Q: The target is a pyridoxamine 5'-phosphate oxidase N-terminal domain-containing protein from Actinomycetes, with this sequence: MAVKVKSFAAIESEFNAFVGAIVYATMVTVDARNRPRTRVLIPIWENVDGTPLGWLATYRTPVKAAHIANNPHTNFSYWTQGNDSVAVDTVAEWVDDLPTKSHVWDLYKRTSPRGAGYNLGNFWHSPADPKLHVLRLTPWRIQVIRGMDLRSRIWQAA

The starting nanobody is: QVQLQESGGGLVQAGESLRLSCAASGGTSSIKVMGWFRQAPGKEREFVASITWSTGNTYAMDFVKGRFTISRDNSKNTLYLQMNSLKPEDTAVYYCAAVRGIRSLGKPEGWDYWGQGTQVTVSS

This is the structural model for those sequences.
């Protein structure tokens, strides 16, 4: 049975622990015919005055771009080796100005756990690389499930 | 609740320098990034430079790179813009800005708090 919490703070510690334990998320996008498509990517998340916010550094591939242009709703799902899970439902928006890309580049370095490894330099030459694109991810629902007893908690945006 | 107050603008000759200051007050502990925008007559407000408040990491647009330096003094909650080798095309109202939750740093709409602006005029 899922319990709806009143604030992100109530689930934040567990959210961070579960996301950090696996790091890789399955991203879901939806095509124009309402069919889902998935791929594995590495978003990062932060808390802004009690509200979750996410970022995804990625390539702007034709399928991903077409899906998001048609339907900006995305999902990011995590499943850890301990059978803990997280589901993050978001609205995604491309934000490709150079100041934002530079900020996200630095945020990836600072946010990455040891060995999870986000030197974006492994994929792009610099924050100014034209192949580097950034999605701003605005969560509206987050569910965390503790695998040991299936305790489920849900945060929703107001 | 965050309030931003710019100072240091004025009239200078081309090639001279100015230092702008922006004092931040109110609930400043939640600020993630501070920055400078400018607006020349008849033009839209444009991003100049930013600094991540917690780390001191900076970014500046190419049109001011090497001439303008953004910096901060955490003890005074003050943002600075050192403007060297000023050109007539740098003439603009300069605005201090701050953001808690980053949306788009390159666009004015992505910033939460604004100062009233300070005029910089560079004569030839």
């Amino acid at each position: 049975m899922a319990v709806k919490v009143k604030s992100f703070a109530a689930i934040e510690s567990e959210f961070n622990a579960f996301v950090g334990a696996i790091v890789y998320a399955t991203m879901v996008t939806v095509d124009a015919r309402n069919r889902p498509r998935t791929r594995v990517l590495i978003p990062i998340w932060e808390n802004v005055d009690g509200t979750p916010l996410g970022w995804l550094a990625t390539y702007r591939t034709p399928v991903k771009a077409a899906h998001i242009a048609n339907n900006p709703h995305t999902n990011f799902s995590y499943w850890t080796q301990g059978n803990d899970s997280v589901a993050v439902d978001t609205v995604a928006e491309w934000v490709d100005d150079l100041p934002t890309k530079s900020h996200v580049w630095d945020l990836y370095k600072r946010t990455s756990p040891r060995g999870a490894g986000y030197n974006l330099g492994n994929f792009w030459h610099s924050p100014a690389d034209p192949k580097l694109h950034v999605l701003r991810l605005t969560p509206w629902r987050i569910q965390v499930i503790r695998g040991m007893d299936l305790r489920s908690r849900i945060w929703q945006a107001a | 609740q965050v309030q931003l107050q710019e100072s240091g603008g004025g009239l200078v000759q081309a090639g001279e320098s100015l230092r702008l200051s922006c004092a931040a007050s109110g609930g400043t502990s939640s600020i993630k990034v501070m920055g400078w925008f400018r607006q020349a007559p008849g033009k839209e407000r444009e991003f100049v430079a930013s600094i991540t408040w917690s780390t001191g990491n900076t970014y500046a647009m190419d049109f001011v790179k090497g001439r303008f330096t953004i910096s901060r003094d955490n003890s005074k909650n003050t943002l600075y813009l050192q403007m060297n080798s000023l050109k007539p095309e740098d003439t603009a109202v300069y605005y201090c800005a701050a953001v808690r939750g980053i949306r788009s740093l390159g666009k004015p709409e992505g910033w939460d708090y604004w100062g009233q602006g300070t005029q910089v005029t560079v004569s030839s």

Where does it sit?

A: On a patch of the target spanning helical residues L98 to R110, strand residues V48, W55 and R136, and loop residues D49 and D97. Numbering is sequential along each chain, not by an antibody scheme. All structures and binding effects here are computed, presumably sensible estimates rather than measurements.

Q: What does R103P+L105T do in the binder's CDR3?

A: It is predicted to be severely damaging, with no reliable pose. Binder R103 originally rests against the target's like-charged R136, while L105 packs against target P99, T100 and H103 and hydrogen-bonds to T100 through the backbone. Proline may distort the loop, and threonine offers less hydrophobic surface.

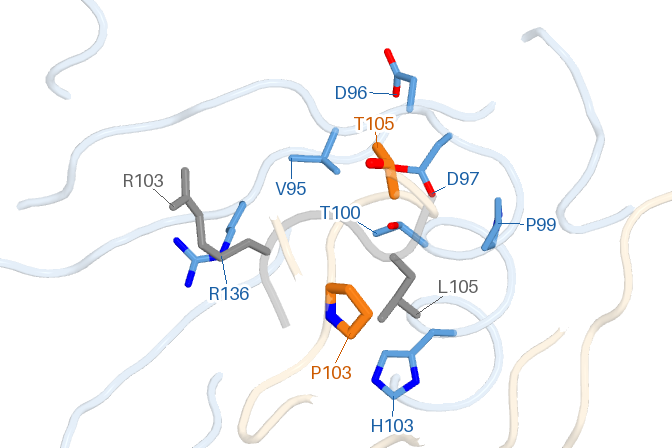
R103P+L105T overlaid on the earlier pose near target P99, T100, H103 and R136, with old side chains gray, new ones orange and target residues blue. Throughout, dashed lines are the polar contacts of just the one model drawn; only those that persist from model to model count as bonds in the text.

Q: And R103E+L105K?

A: This is expected to be a far weaker binder, without a dependable pose. Glutamate could in principle complement target R136, but lysine puts a charge where leucine fits snugly. Their effects cannot be separated.

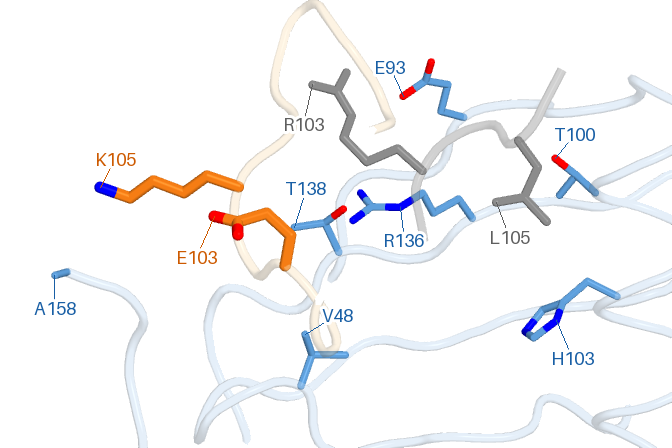
R103E+L105K overlaid on the earlier pose near target T100, H103 and R136.

Q: What about T52I+L105G?

A: The pair is predicted to be highly deleterious, and its placement is uncertain. Binder T52, in CDR2, only grazes target H103 to begin with. Isoleucine makes it larger and nonpolar, while glycine removes the leucine side chain altogether.

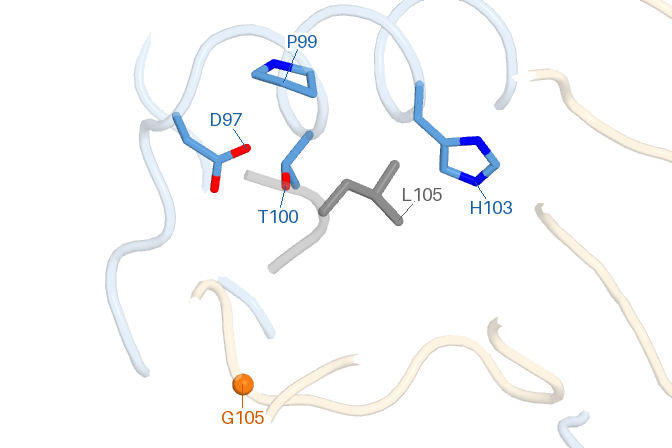
L105G overlaid on the earlier pose near target D97, P99, T100 and H103.

Q: How does I102V+L105G fare?

A: A much weaker binder is expected, with no trustworthy pose. Binder I102, in CDR3, lies against target W55 and H103, with a backbone hydrogen bond to R136. Valine trims it modestly, so losing leucine seems the likelier cause.

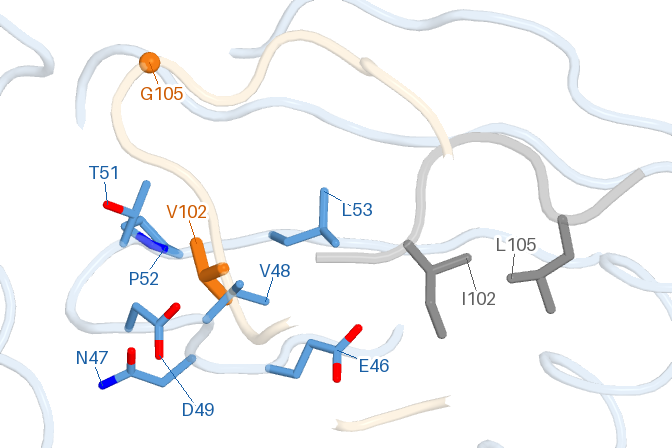
I102V+L105G overlaid on the earlier pose near target E46, V48 and L53.

Q: And T52Y alone?

A: It is predicted to be very damaging, leaving the pose unresolved. Threonine's slight contact with target H103 hardly explains that, though an aromatic ring may not fit here.

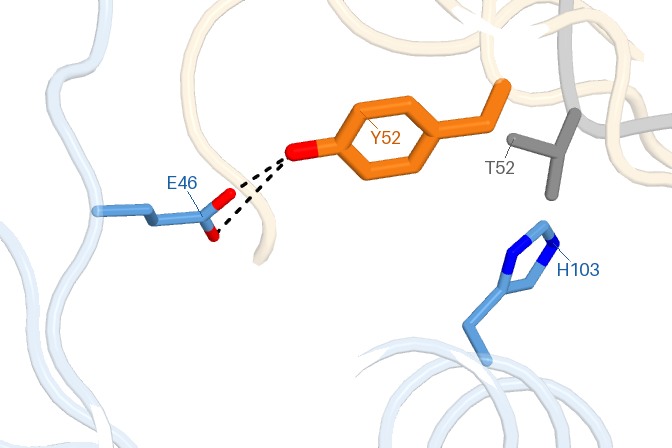
T52Y with target E46 and H103.

Q: What does S54D do?

A: It is predicted to be beneficial, and this variant becomes the working design. Both serine and aspartate at this CDR2 position only brush target R110. The contacts show no clear gain, but a negative charge near arginine is plausibly favorable.

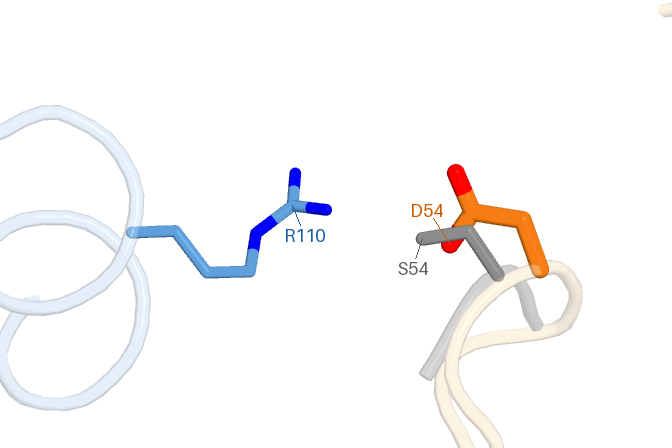
S54D with target R110.

Q: What about T52V?

A: Expect a far weaker binder. Valine skims target H103 as threonine does, but binder L105 loses its packing against target T100. Since tyrosine also fares badly, threonine's combination of small size and a hydroxyl may help support the binding loops.

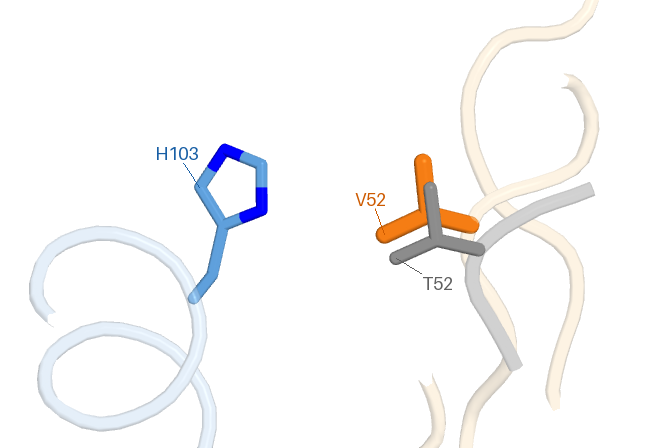
T52V with target H103.

Q: How about K32E+I102V?

A: Together they are predicted to be advantageous, and both enter the working design. In CDR1, binder K32 is only marginally in contact with target E46. Glutamate sits near that like charge, but packs against and hydrogen-bonds to target H103. Binder V102 keeps isoleucine's contacts with target W55 and H103 and restores the backbone bond to R136, which the preceding working design lacks. Either replacement could be responsible.

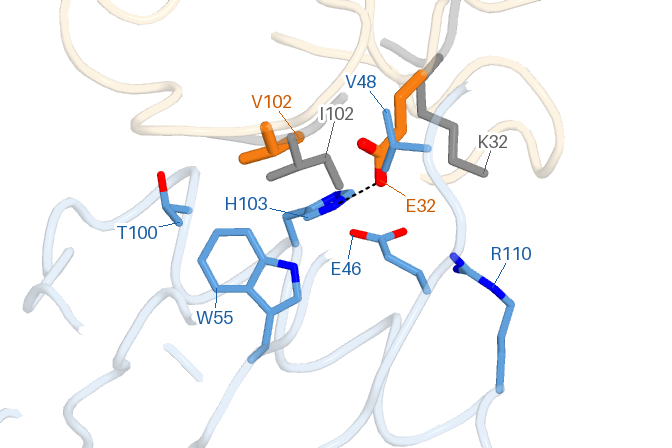
K32E+I102V with target E46, W55 and H103.

Q: And G101A+V102I?

A: This is predicted to be deleterious. In CDR3, binder G101 lightly touches target V48 and R136, and alanine reaches only V48. Isoleucine makes the same contacts as valine, but binder E32 loses its packing and hydrogen bond with target H103, perhaps through a small loop shift.

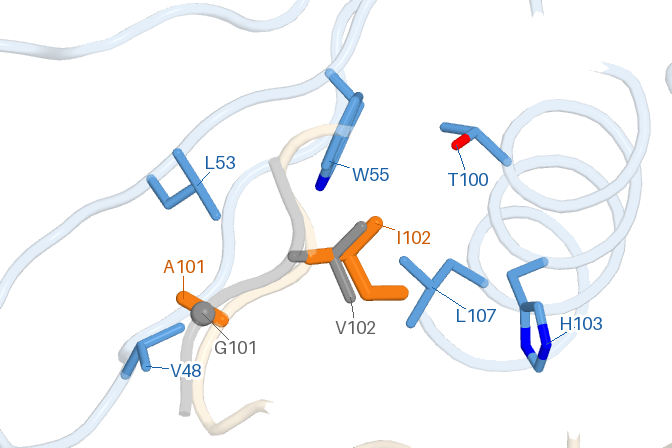
G101A+V102I with target V48, W55 and H103.

Q: What happens with E32D+R100S?

A: The variant is expected to be a much weaker binder, with no convincing pose. Serine cannot reproduce the salt bridge from binder R100, in CDR3, to target D49. Aspartate may also be too short to reach target H103 as glutamate does.

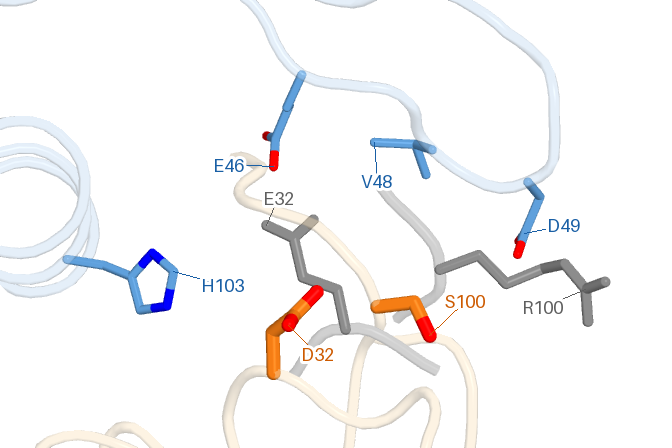
E32D+R100S with target E46, D49 and H103.

Q: And E32S+G101P?

A: A stronger binder is expected, and the working design takes both. Binder S32 has no stable target contact, giving up H103 but also ending the like-charge encounter with E46. Binder P101 packs against target V48, and neighboring R100 gains packing with V48 and D49. Proline may hold CDR3 in a suitable shape, though its contribution is not isolated.

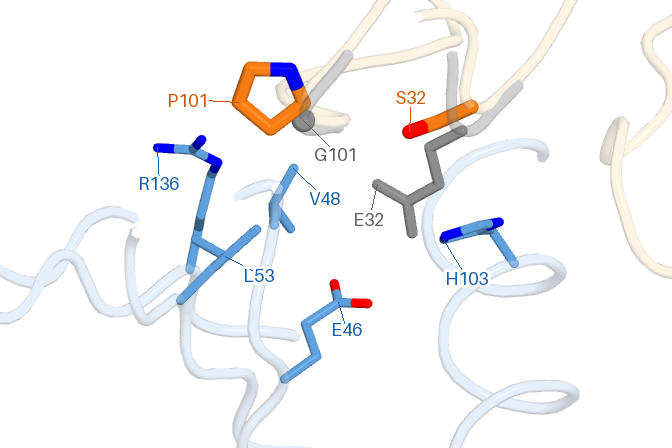
E32S+G101P with target E46, V48 and H103.

Q: What about R100L+R103K?

A: It is predicted to be heavily damaging. Binder K103 still rests on target R136, but L100 loses arginine's packing with target V48 and D49 and the D49 salt bridge. That points to position 100, where a hydrophobic side chain cannot pair with the acid.

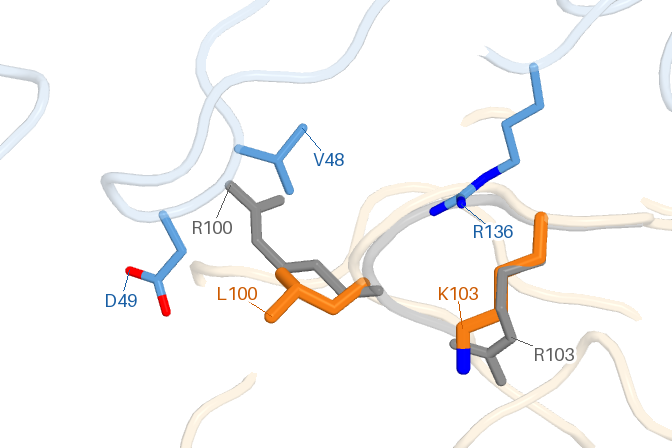
R100L+R103K with target V48, D49 and R136.

Q: How does T52V+L105R do?

A: The combination is predicted to be strongly deleterious, and no pose is dependable. T52V is already unfavorable alone, so the cost of a bulky, charged arginine against target P99, T100 and H103 is unclear.

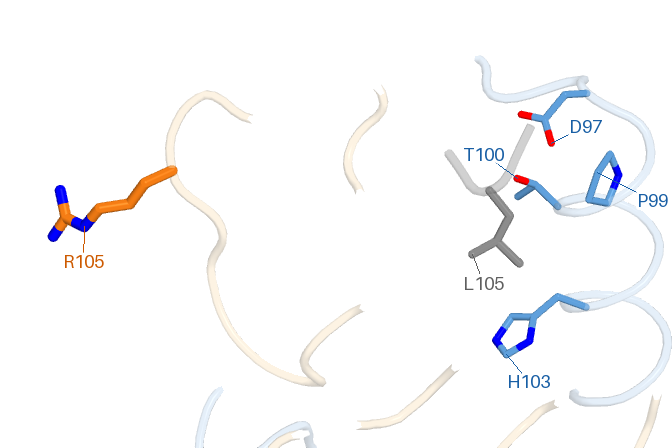
L105R overlaid on the earlier pose near target D97, P99, T100 and H103.

Q: And T55Q+Y59S, in CDR2?

A: This is expected to be a far weaker binder. Glutamine preserves threonine's packing on target R110. Binder Y59 covers target L98, P99 and S102, whereas serine only grazes the latter two. Binder D54 also loses the salt bridge it by now makes with R110, and binder N57 its contact with target D106. Removing the ring probably loosens CDR2, although glutamine may contribute.

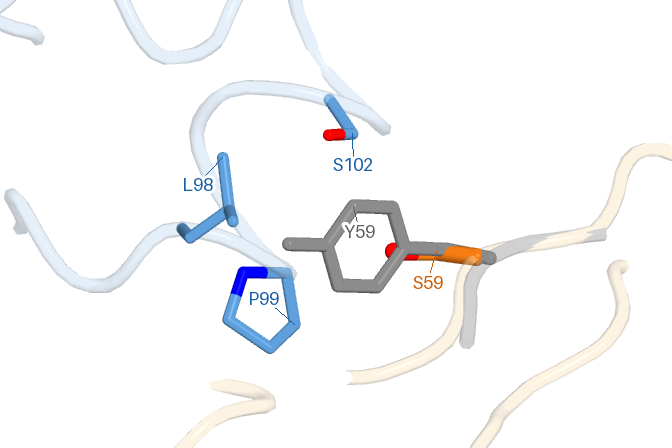
Y59S with target L98, P99 and S102.

Q: What does V102Q do?

A: On its own it is predicted to be severely damaging, with no reliable placement. Valine and isoleucine both nestle against target W55 and H103, which suggests that a longer, polar side chain suits this spot poorly.

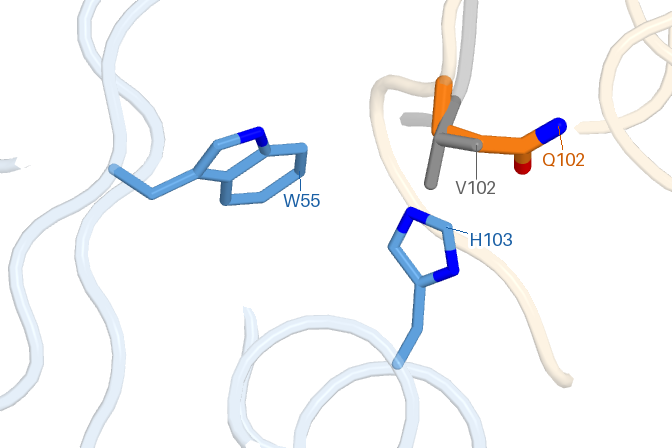
V102Q overlaid on the earlier pose near target W55 and H103.

Q: And L105K+G106P?

A: A much weaker binder is expected, and the pose is uncertain. Lysine replaces the leucine that packs against the target helix. Binder G106 makes a backbone hydrogen bond to target D97, which proline, rigid and lacking an amide hydrogen, may disrupt.

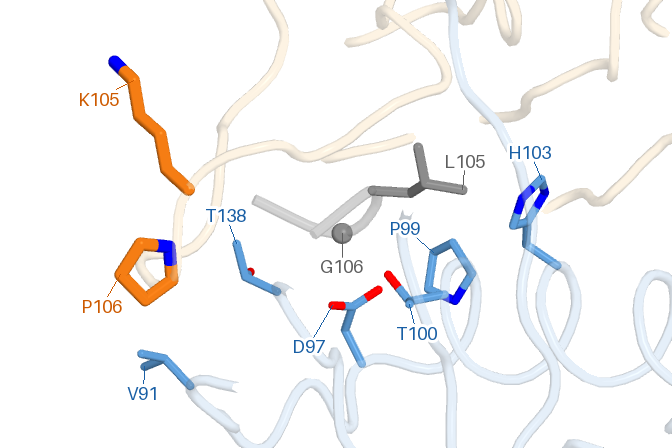
L105K+G106P overlaid on the earlier pose near target D97, P99, T100 and H103.

Q: Which design comes out best?

A: The one carrying K32S+S54D+G101P+I102V. It is expected to be a far stronger binder than the start, and its interface is modelled with confidence.

Its sequence is: QVQLQESGGGLVQAGESLRLSCAASGGTSSISVMGWFRQAPGKEREFVASITWDTGNTYAMDFVKGRFTISRDNSKNTLYLQMNSLKPEDTAVYYCAAVRPVRSLGKPEGWDYWGQGTQVTVSS

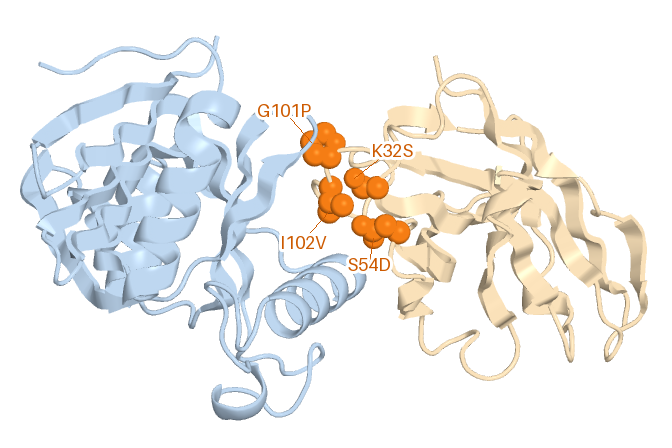
The final complex, with the target pale blue, the binder pale orange and side chains that differ from the start as orange spheres.

Q: What does this target want from a binder?

A: The predictions favor a CDR3 with arginine at 100 pairing with target D49, proline at 101 against V48, and a compact hydrophobic residue at 102 against W55 and H103. Leucine at 105 covers target P99, T100 and H103, while binder S104 and G106 hydrogen-bond to D97. Every variant replacing L105 fares badly, though each also carries another replacement.

Outside CDR3, they favor aspartate at 54 facing target R110, threonine kept at 52, and tyrosine at 59 joining framework F47 around target P99. Position 32 needs no steady contact. The changes to avoid are larger or nonpolar residues at 52, glutamine at 102, and probably any that remove the charge at 100, the ring at 59 or the leucine at 105.